Interviewer: What surface of the target does the binder cover, and what do we start from?

Designer: The target is an archaeal chemotaxis protein, CheY, and the surface is a patch of helices and adjoining loops. All structures and outcomes here come from a prediction model and may not reflect real binding.

Interviewer: The target sequence is: MAKILVVDDSFDDLETIKQVLETKKHEVTVATNGAQALNAAKITNFDLILLDIQMPTLSGYDLIGLLKEKMNGRTKVVFVSIIPRREADLTEVDGFIQKPFSPKAVLEEVGRMLAA

The starting nanobody is: QVQLQESGGGLVQPGGSLRLSCAASGSISSDSVMGWYRQTPGNQRELVATISSGGYTRYADSLKGRFTISRENAENTVYLQMNSLKPEDTAIYYCKYFGVVGSYEIVEYWGQGTQVTVSS

This is the structural model for those sequences.
Amino acid sequence: MAKILVVDDSFDDLETIKQVLETKKHEVTVATNGAQALNAAKITNFDLILLDIQMPTLSGYDLIGLLKEKMNGRTKVVFVSIIPRREADLTEVDGFIQKPFSPKAVLEEVGRMLAA
Amino acid sequence: QVQLQESGGGLVQPGGSLRLSCAASGSISSDSVMGWYRQTPGNQRELVATISSGGYTRYADSLKGRFTISRENAENTVYLQMNSLKPEDTAIYYCKYFGVVGSYEIVEYWGQGTQVTVSS
């Protein structure tokens, strides 16, 4: 069981990921934009952040810099994006989930991040 | 409110250098991202570089190595050092500011743009 933040401007994607992660009894906090995500990170030390790259105002690339200023050094970050893995800049993150995703793909990547 | 003042554009020969600056004033957030985007006629604005208040930088892949962004937090000013300029870099360069305001809002502001022309 882990404390996980999910950041995505798509309510459907947020709800899907949240439901999938709760099947493993993770404590999930959701945010629909960067301001919500930053505020959540001030309140809670998350074990893992799942972060969409393409968001309307503050992209996942922009947001990760601000989030890193709030996180402890053990928090893992995973991008969740429609951008193909080979086209995404993954230098600042620990993992990647390609959209569209299966519940299995989400649980496998999250499991790997939390075991590390 | 945030106001952005851009400077440093102009005409330069291929292979030359320019340094753009953008000073932000007004209600500057402690959590902010500033950066540069550019636009050529008939195209959408494209990323050049961004830098967060904590110093995290991001660059368009094609510009990495030639362009360097930096930030002076005491003056709320970002700089773009552009080296080895090519005719393809000719564009209007816009400063952009994102900040978290109040309880959980993100605001964005754009500068007026500064023309960079690379031509022999």

Numbering runs sequentially along each chain, not by an antibody scheme. Each variant is compared with the reference, the best design so far. What is the predicted consequence of G54F+G55F?

Designer: Decline. Two flexible glycines in the binder's CDR2 become bulky phenylalanines. Neither this variant nor the starting design is placed reliably on the target, so contacts cannot explain the result. The start remains the reference.

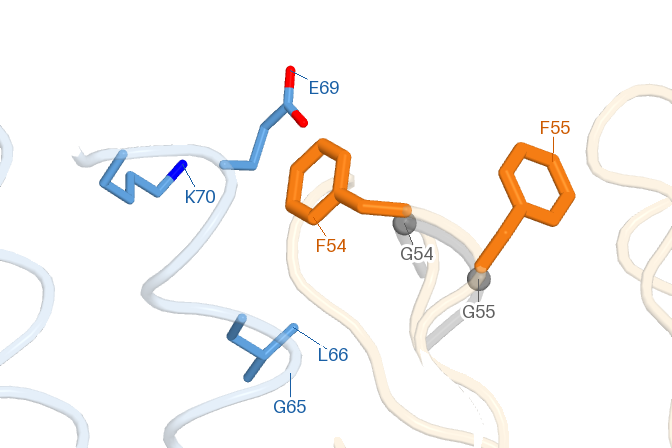
G54F+G55F near target Gly65, Leu66, Glu69 and Lys70, with old side chains gray, new ones orange and target residues blue. Dashes in these pictures mark polar contacts in a single prediction; some don't hold up in repeat predictions, and the text doesn't count them.

Interviewer: Were the binder to carry S53G+R58Y, how would it fare?

Designer: Likely worse than the reference. CDR2 loses a serine side chain and trades a positive charge for an aromatic ring. The placement stays uncertain, and neither replacement can be singled out.

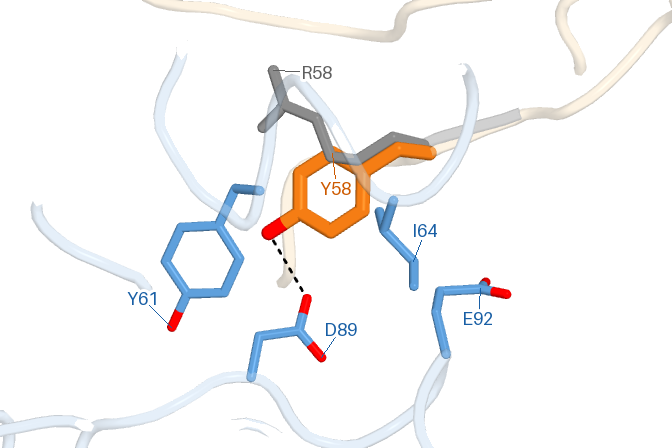
R58Y near target Tyr61, Ile64, Asp89 and Glu92, with the old binder laid onto the new pose.

Interviewer: Should R58Y alone be considered a downgrade?

Designer: Yes, a predicted downgrade. This isolates the tyrosine, so the binder keeps Arg58, although there are still no dependable contacts to say why.

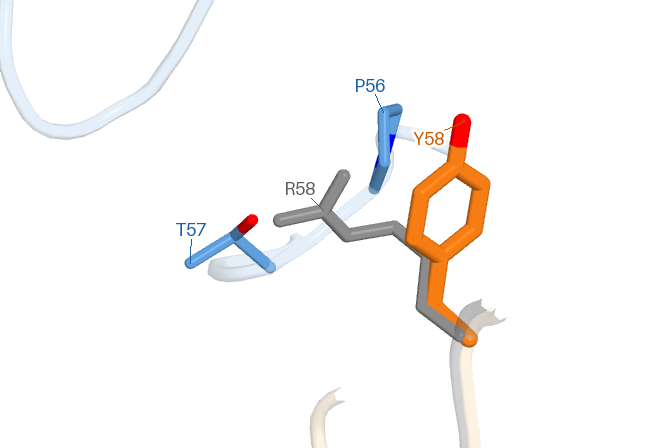
R58Y near target Pro56 and Thr57, with the old binder laid onto the new pose.

Interviewer: Does S32N+Y104D make the binder less effective?

Designer: No, it is predicted to be more effective, and it becomes the reference. The binder now has a credible position. Its Asn32, in CDR1, grazes target Leu66, while its Asp104, in CDR3, lightly meets target Asn33, Ala35, Gln36 and Asn39. A small polar residue may suit that amide-rich spot better than a large ring, but the two replacements share the credit.

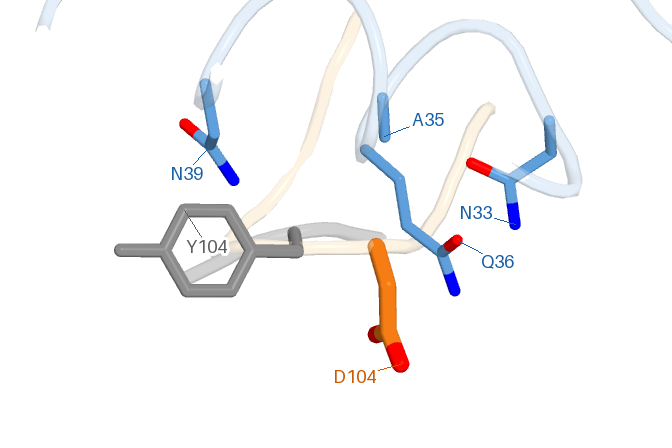
Y104D beside target Asn33, Ala35, Gln36 and Asn39.

Interviewer: What verdict describes the expected effect of N32W+G54P+I106P?

Designer: Improvement, so all three carry forward. Binder Trp32 only brushes target Leu66, as the asparagine did. Binder Gly54 made a backbone hydrogen bond to target Glu69, whereas Pro54 rests against Leu66 and Glu69. In CDR3, Ile106 lay on target Gly34, Thr57 and Leu58, and Pro106 lies on Asn33 and Ala35.

Binder Val33, Thr50 and Ser52 also gain contact with target Leu58, Asp62 and Leu66 respectively, while binder Tyr56 leaves target Glu92. The prolines may stiffen the loops in a useful shape, though neither is isolated.

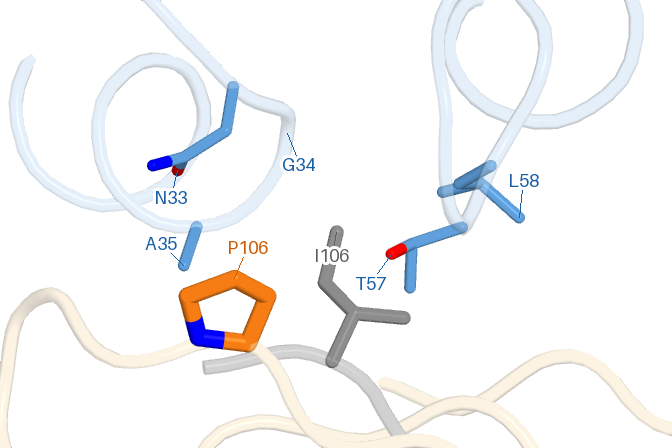
I106P among target Asn33, Gly34, Ala35, Thr57 and Leu58.

Interviewer: How would a binder with W32S+D104Y compare?

Designer: Likely far worse than the reference. Both positions revert to their starting residues, and the model can no longer place the binder with confidence. Binder Trp32 had only skimmed target Leu66, while Asp104 sat against target Gln36. At least one of these positions evidently matters.

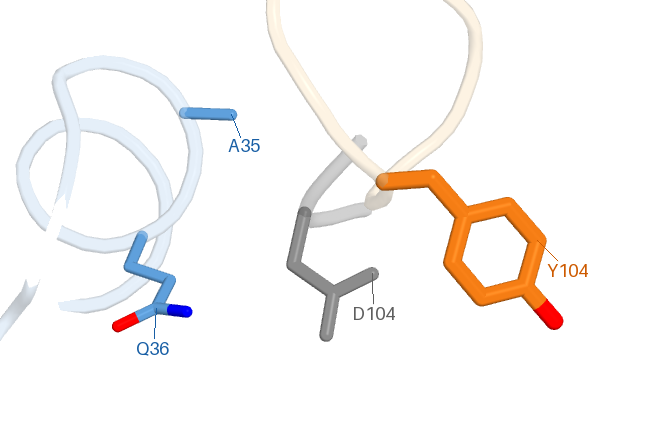
D104Y beside target Ala35 and Gln36.

Interviewer: Is S53D+S103F+E108K a downgrade?

Designer: Yes, a large predicted one, with no settled placement. In the reference, binder Ser53 grazes target Leu66, Ser103 grazes target Ala35 and Asn39, and Glu108 hydrogen-bonds to target Thr57. Added charge in CDR2, added bulk in CDR3 or the reversed charge at 108 could each be responsible.

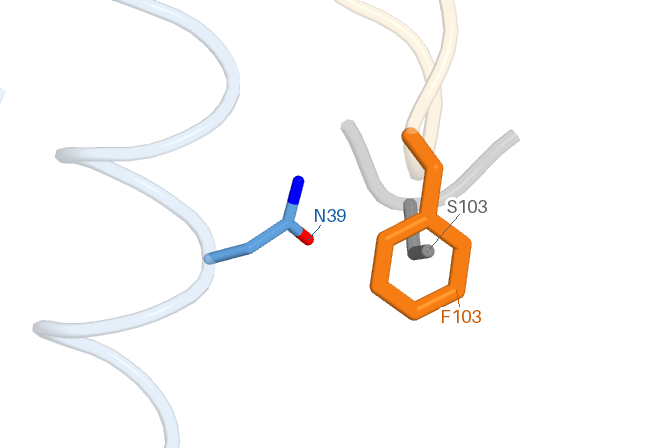
S103F beside target Asn39.

Interviewer: Does V33N+E108D leave the binder less effective?

Designer: Yes, much less in the prediction, and its position becomes uncertain. Binder Val33, in CDR1, nestles against target Leu58, Asp62 and Leu66, where a polar amide would probably suit the leucines poorly. The shorter Asp108 may also fail to reach target Thr57.

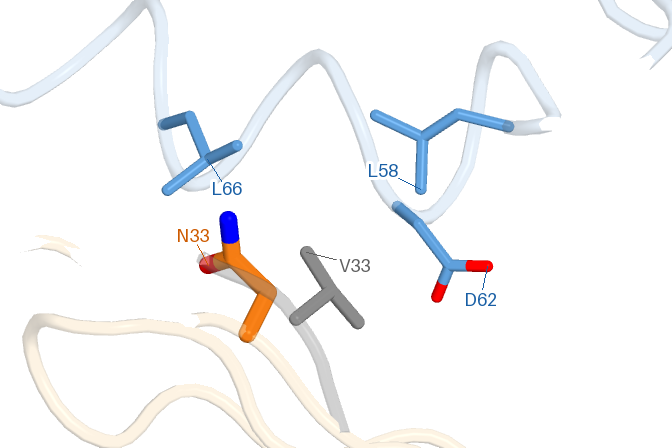
V33N near target Leu58, Asp62 and Leu66, with the variant laid onto the earlier design's pose.

Interviewer: What is predicted for P54Y+V100F+D104T?

Designer: Decline, and a steep one, despite new contacts. Binder Tyr54 keeps the proline's contacts with target Leu66 and Glu69 and adds a hydrogen bond to Lys70. In CDR3, Phe100 extends the valine's contact with target Ala35 to Gly34 and Leu38. But Thr104 only brushes Ala35, where the aspartate leaned on Gln36.

Elsewhere, binder Asp31 gains target Leu66, and Ser52 meets target Gly65 and hydrogen-bonds to its backbone. Binder Val33 loses target Leu58, and Thr50 loses its packing and hydrogen bond with target Asp62. This mixed exchange does not explain so large a drop.

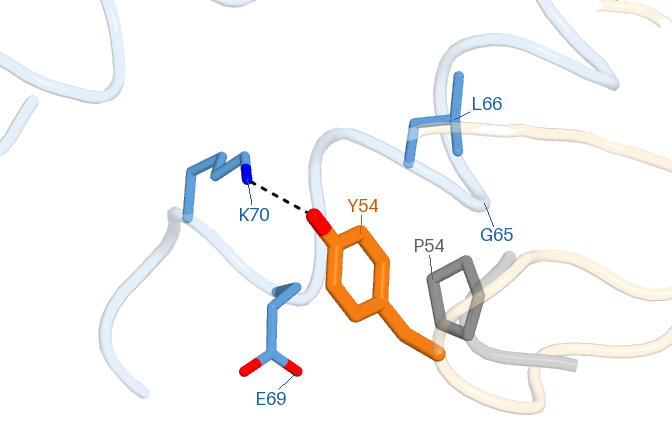
P54Y beside target Gly65, Leu66, Glu69 and Lys70.

Interviewer: Were the binder to carry D31Y+P106T, how would it do?

Designer: Likely far worse than the reference, with no trustworthy placement. Binder Asp31, in CDR1, touches target Leu38 and forms salt bridges with Lys42 and Lys70, which a neutral tyrosine cannot do. That is a plausible cause, but binder Pro106, on target Asn33 and Ala35, changes too.

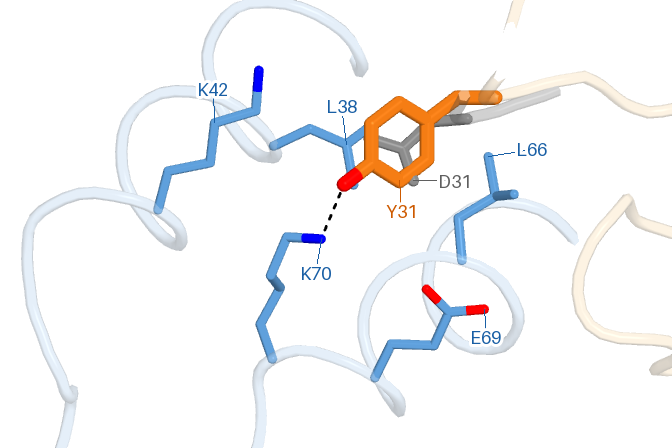
D31Y among target Leu38, Lys42, Leu66, Glu69 and Lys70.

Interviewer: Should we count P54A+P106R as a downgrade?

Designer: Yes, a severe one in the model, which loses a clear position for the binder. Both prolines go, Pro54 from target Leu66 and Glu69, and Pro106 from target Asn33 and Ala35. Alanine offers less surface and rigidity, while a long, charged arginine may be hard to fit at 106.

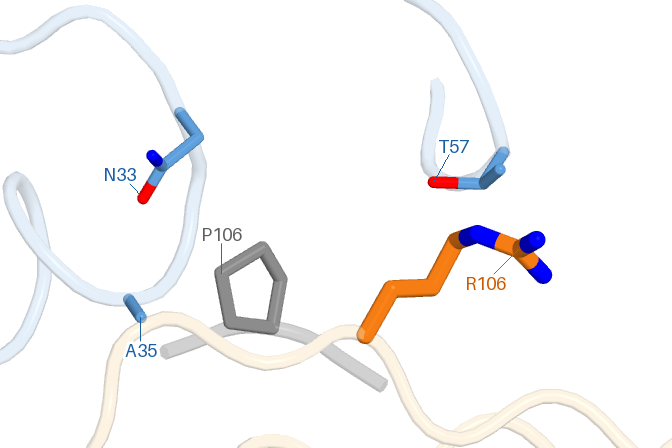
P106R near target Asn33, Ala35 and Thr57.

Interviewer: Does S53A+E108M render the binder less effective?

Designer: Yes, it is expected to be far less effective, and its placement is unresolved. Binder Ser53 has only a glancing contact with target Leu66, while methionine is a poor substitute in Glu108's hydrogen bond to target Thr57. Each variant replacing Glu108 has fared badly, but always with other replacements alongside.

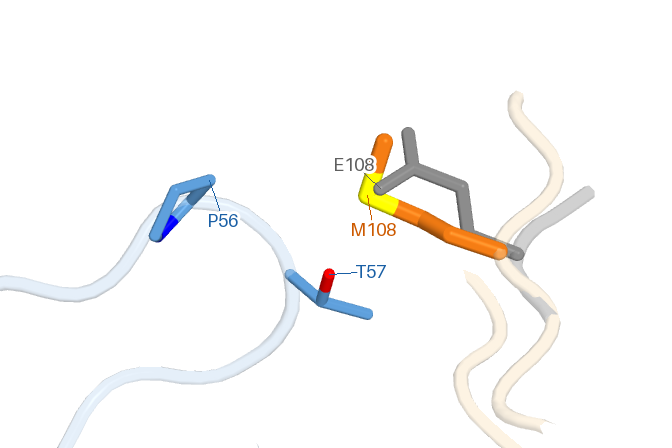
E108M beside target Pro56 and Thr57.

Interviewer: Give the predicted consequence of F98V.

Designer: Improvement, a large one, making this the reference. Binder Val98, in CDR3, sits against target Thr57 and Leu58, just as the phenylalanine did. Around it, binder Ser52 gains packing and a hydrogen bond with target Gly65's backbone, and Val100 reaches target Leu38. Binder Val33 gives up target Leu58, and Thr50 lets go of target Asp62.

This single replacement earns the credit, perhaps because a smaller hydrophobic side chain lets the binder seat better. The Ser52 bond is not enough by itself, since P54Y+V100F+D104T had it too.

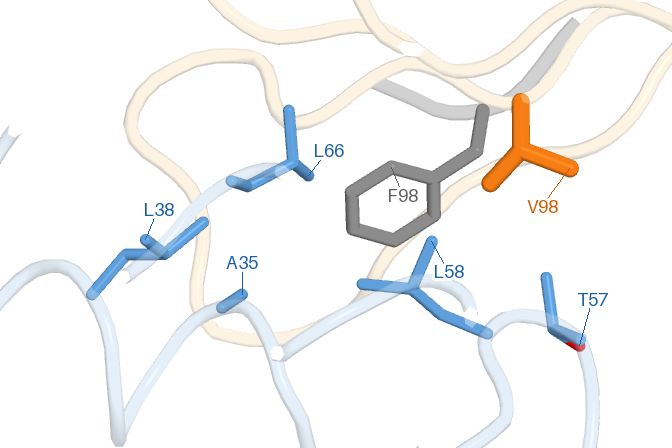
F98V among target Ala35, Leu38, Thr57, Leu58 and Leu66.

Interviewer: How would D31N+V98F+P106T fare?

Designer: Likely far worse than the reference, with the placement in doubt again. Binder Asp31 now touches target Leu66 and pairs with Lys70, and asparagine removes its charge. The bulky ring returns at 98, over target Thr57 and Leu58, and Pro106 is replaced where it meets those residues and Asn33. Undoing F98V probably contributes.

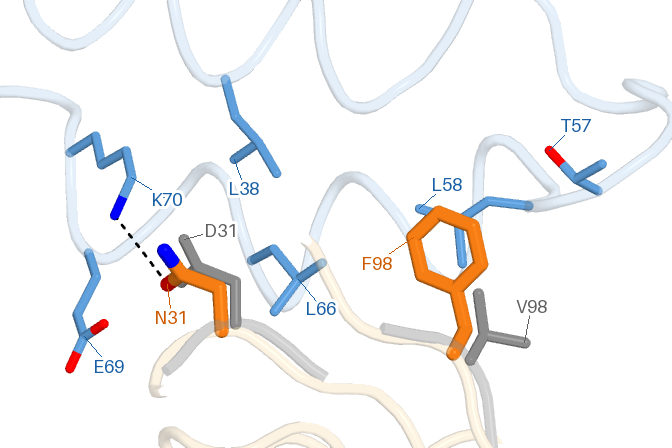
D31N+V98F near target Leu38, Thr57, Leu58, Leu66, Glu69 and Lys70.

Interviewer: Is D31N+V33L a downgrade?

Designer: Yes, a predicted downgrade. Binder Asn31 only skims target Leu66 and Lys70, without the aspartate's salt bridge. Binder Leu33 keeps the valine's contact with target Asp62 but trades Leu66 for Leu58, while Ser52 picks up Leu66. The lost charge pair would fit the D31Y+P106T result, though the larger leucine may also matter.

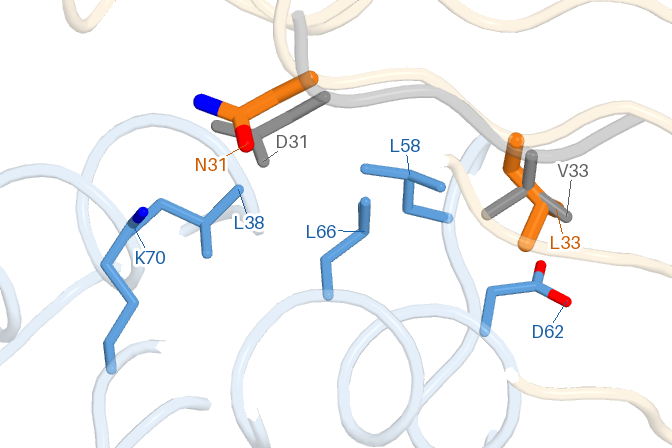
D31N+V33L among target Leu38, Leu58, Asp62, Leu66 and Lys70.

Interviewer: Does W32N+P106T make the binder less effective?

Designer: No, more effective by prediction, and it becomes the reference. Binder Asn32 grazes target Leu66 as the tryptophan did, so the big ring seems dispensable. Binder Thr106 keeps the proline's contacts with target Asn33, Thr57 and Leu58 and adds Gly34 and Ala35. Binder Ser103 gains a backbone-to-backbone hydrogen bond with target Gln36, while Val100 loses target Leu38.

A compact threonine may fill this spot while freeing the loop's backbone, though the pair shares the credit. P106T also appeared in two poor variants, both lacking Asp31, so those results need not count against threonine.

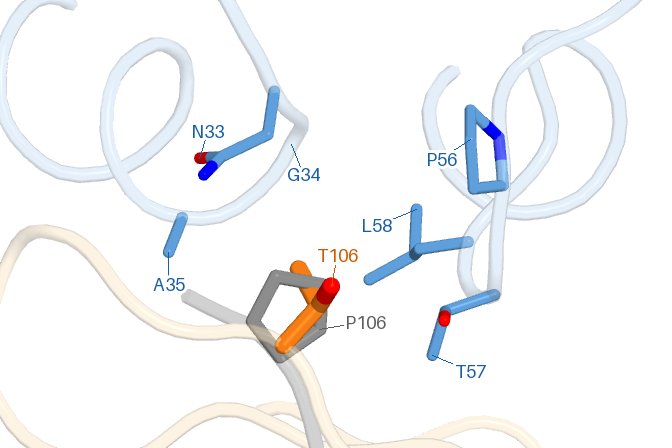
P106T among target Asn33, Gly34, Ala35, Pro56, Thr57 and Leu58.

Interviewer: What is the prediction for P54L?

Designer: Decline, so the proline stays. Binder Pro54 rests on target Glu69, whereas Leu54 shifts to Leu66. Pairing two leucines sounds favorable, but proline's hold on the CDR2 backbone may be worth more. That would also fit the poor variants carrying tyrosine or alanine here.

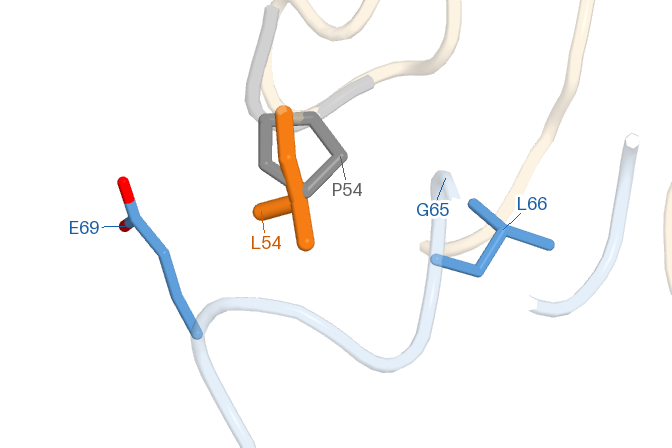
P54L beside target Gly65, Leu66 and Glu69.

Interviewer: Which design is best overall?

Designer: The one carrying S32N+G54P+F98V+Y104D+I106T relative to the start. It is predicted to be far better, with a confidently modelled interface.

Its sequence is: QVQLQESGGGLVQPGGSLRLSCAASGSISSDNVMGWYRQTPGNQRELVATISSPGYTRYADSLKGRFTISRENAENTVYLQMNSLKPEDTAIYYCKYVGVVGSDETVEYWGQGTQVTVSS

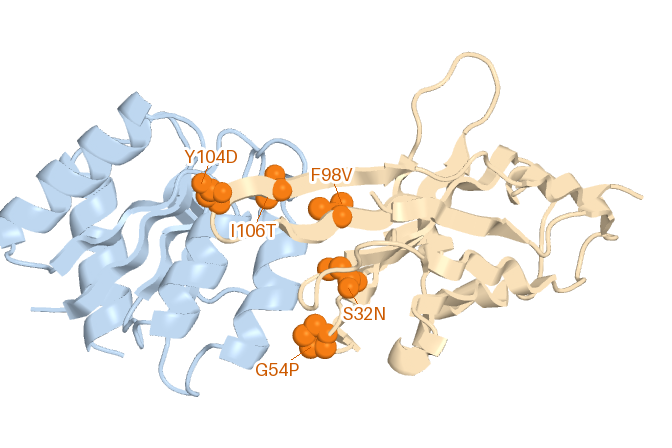
The whole final complex, with the target pale blue, the binder pale orange and side chains that differ from the start as orange spheres.

Interviewer: What does this target want from a binder?

Designer: The predictions favor compact side chains around the target's Thr57, Leu58 and Ala35. The clearest case is valine over phenylalanine at binder position 98, with Val100 and Thr106 nearby and Glu108 against Thr57. Along target Asn33, Gln36 and Asn39, they favor small polar residues, with binder Ser103 and Asp104 hydrogen-bonding through the backbone.

In CDR1, they favor a negative charge at 31 to pair with target Lys70, and hydrophobic Val33 against target Asp62 and Leu66. In CDR2, binder Ser52 bonds to target Gly65's backbone, rigid Pro54 meets Glu69, Tyr56 covers Gly65 and Lys68, and Arg58 lies on Tyr61.

They disfavor phenylalanine at 98, leucine at 54 and, in the starting design, tyrosine at 58. Removing the acids at 31, 104 or 108 also looks risky, although that evidence comes only from combined replacements.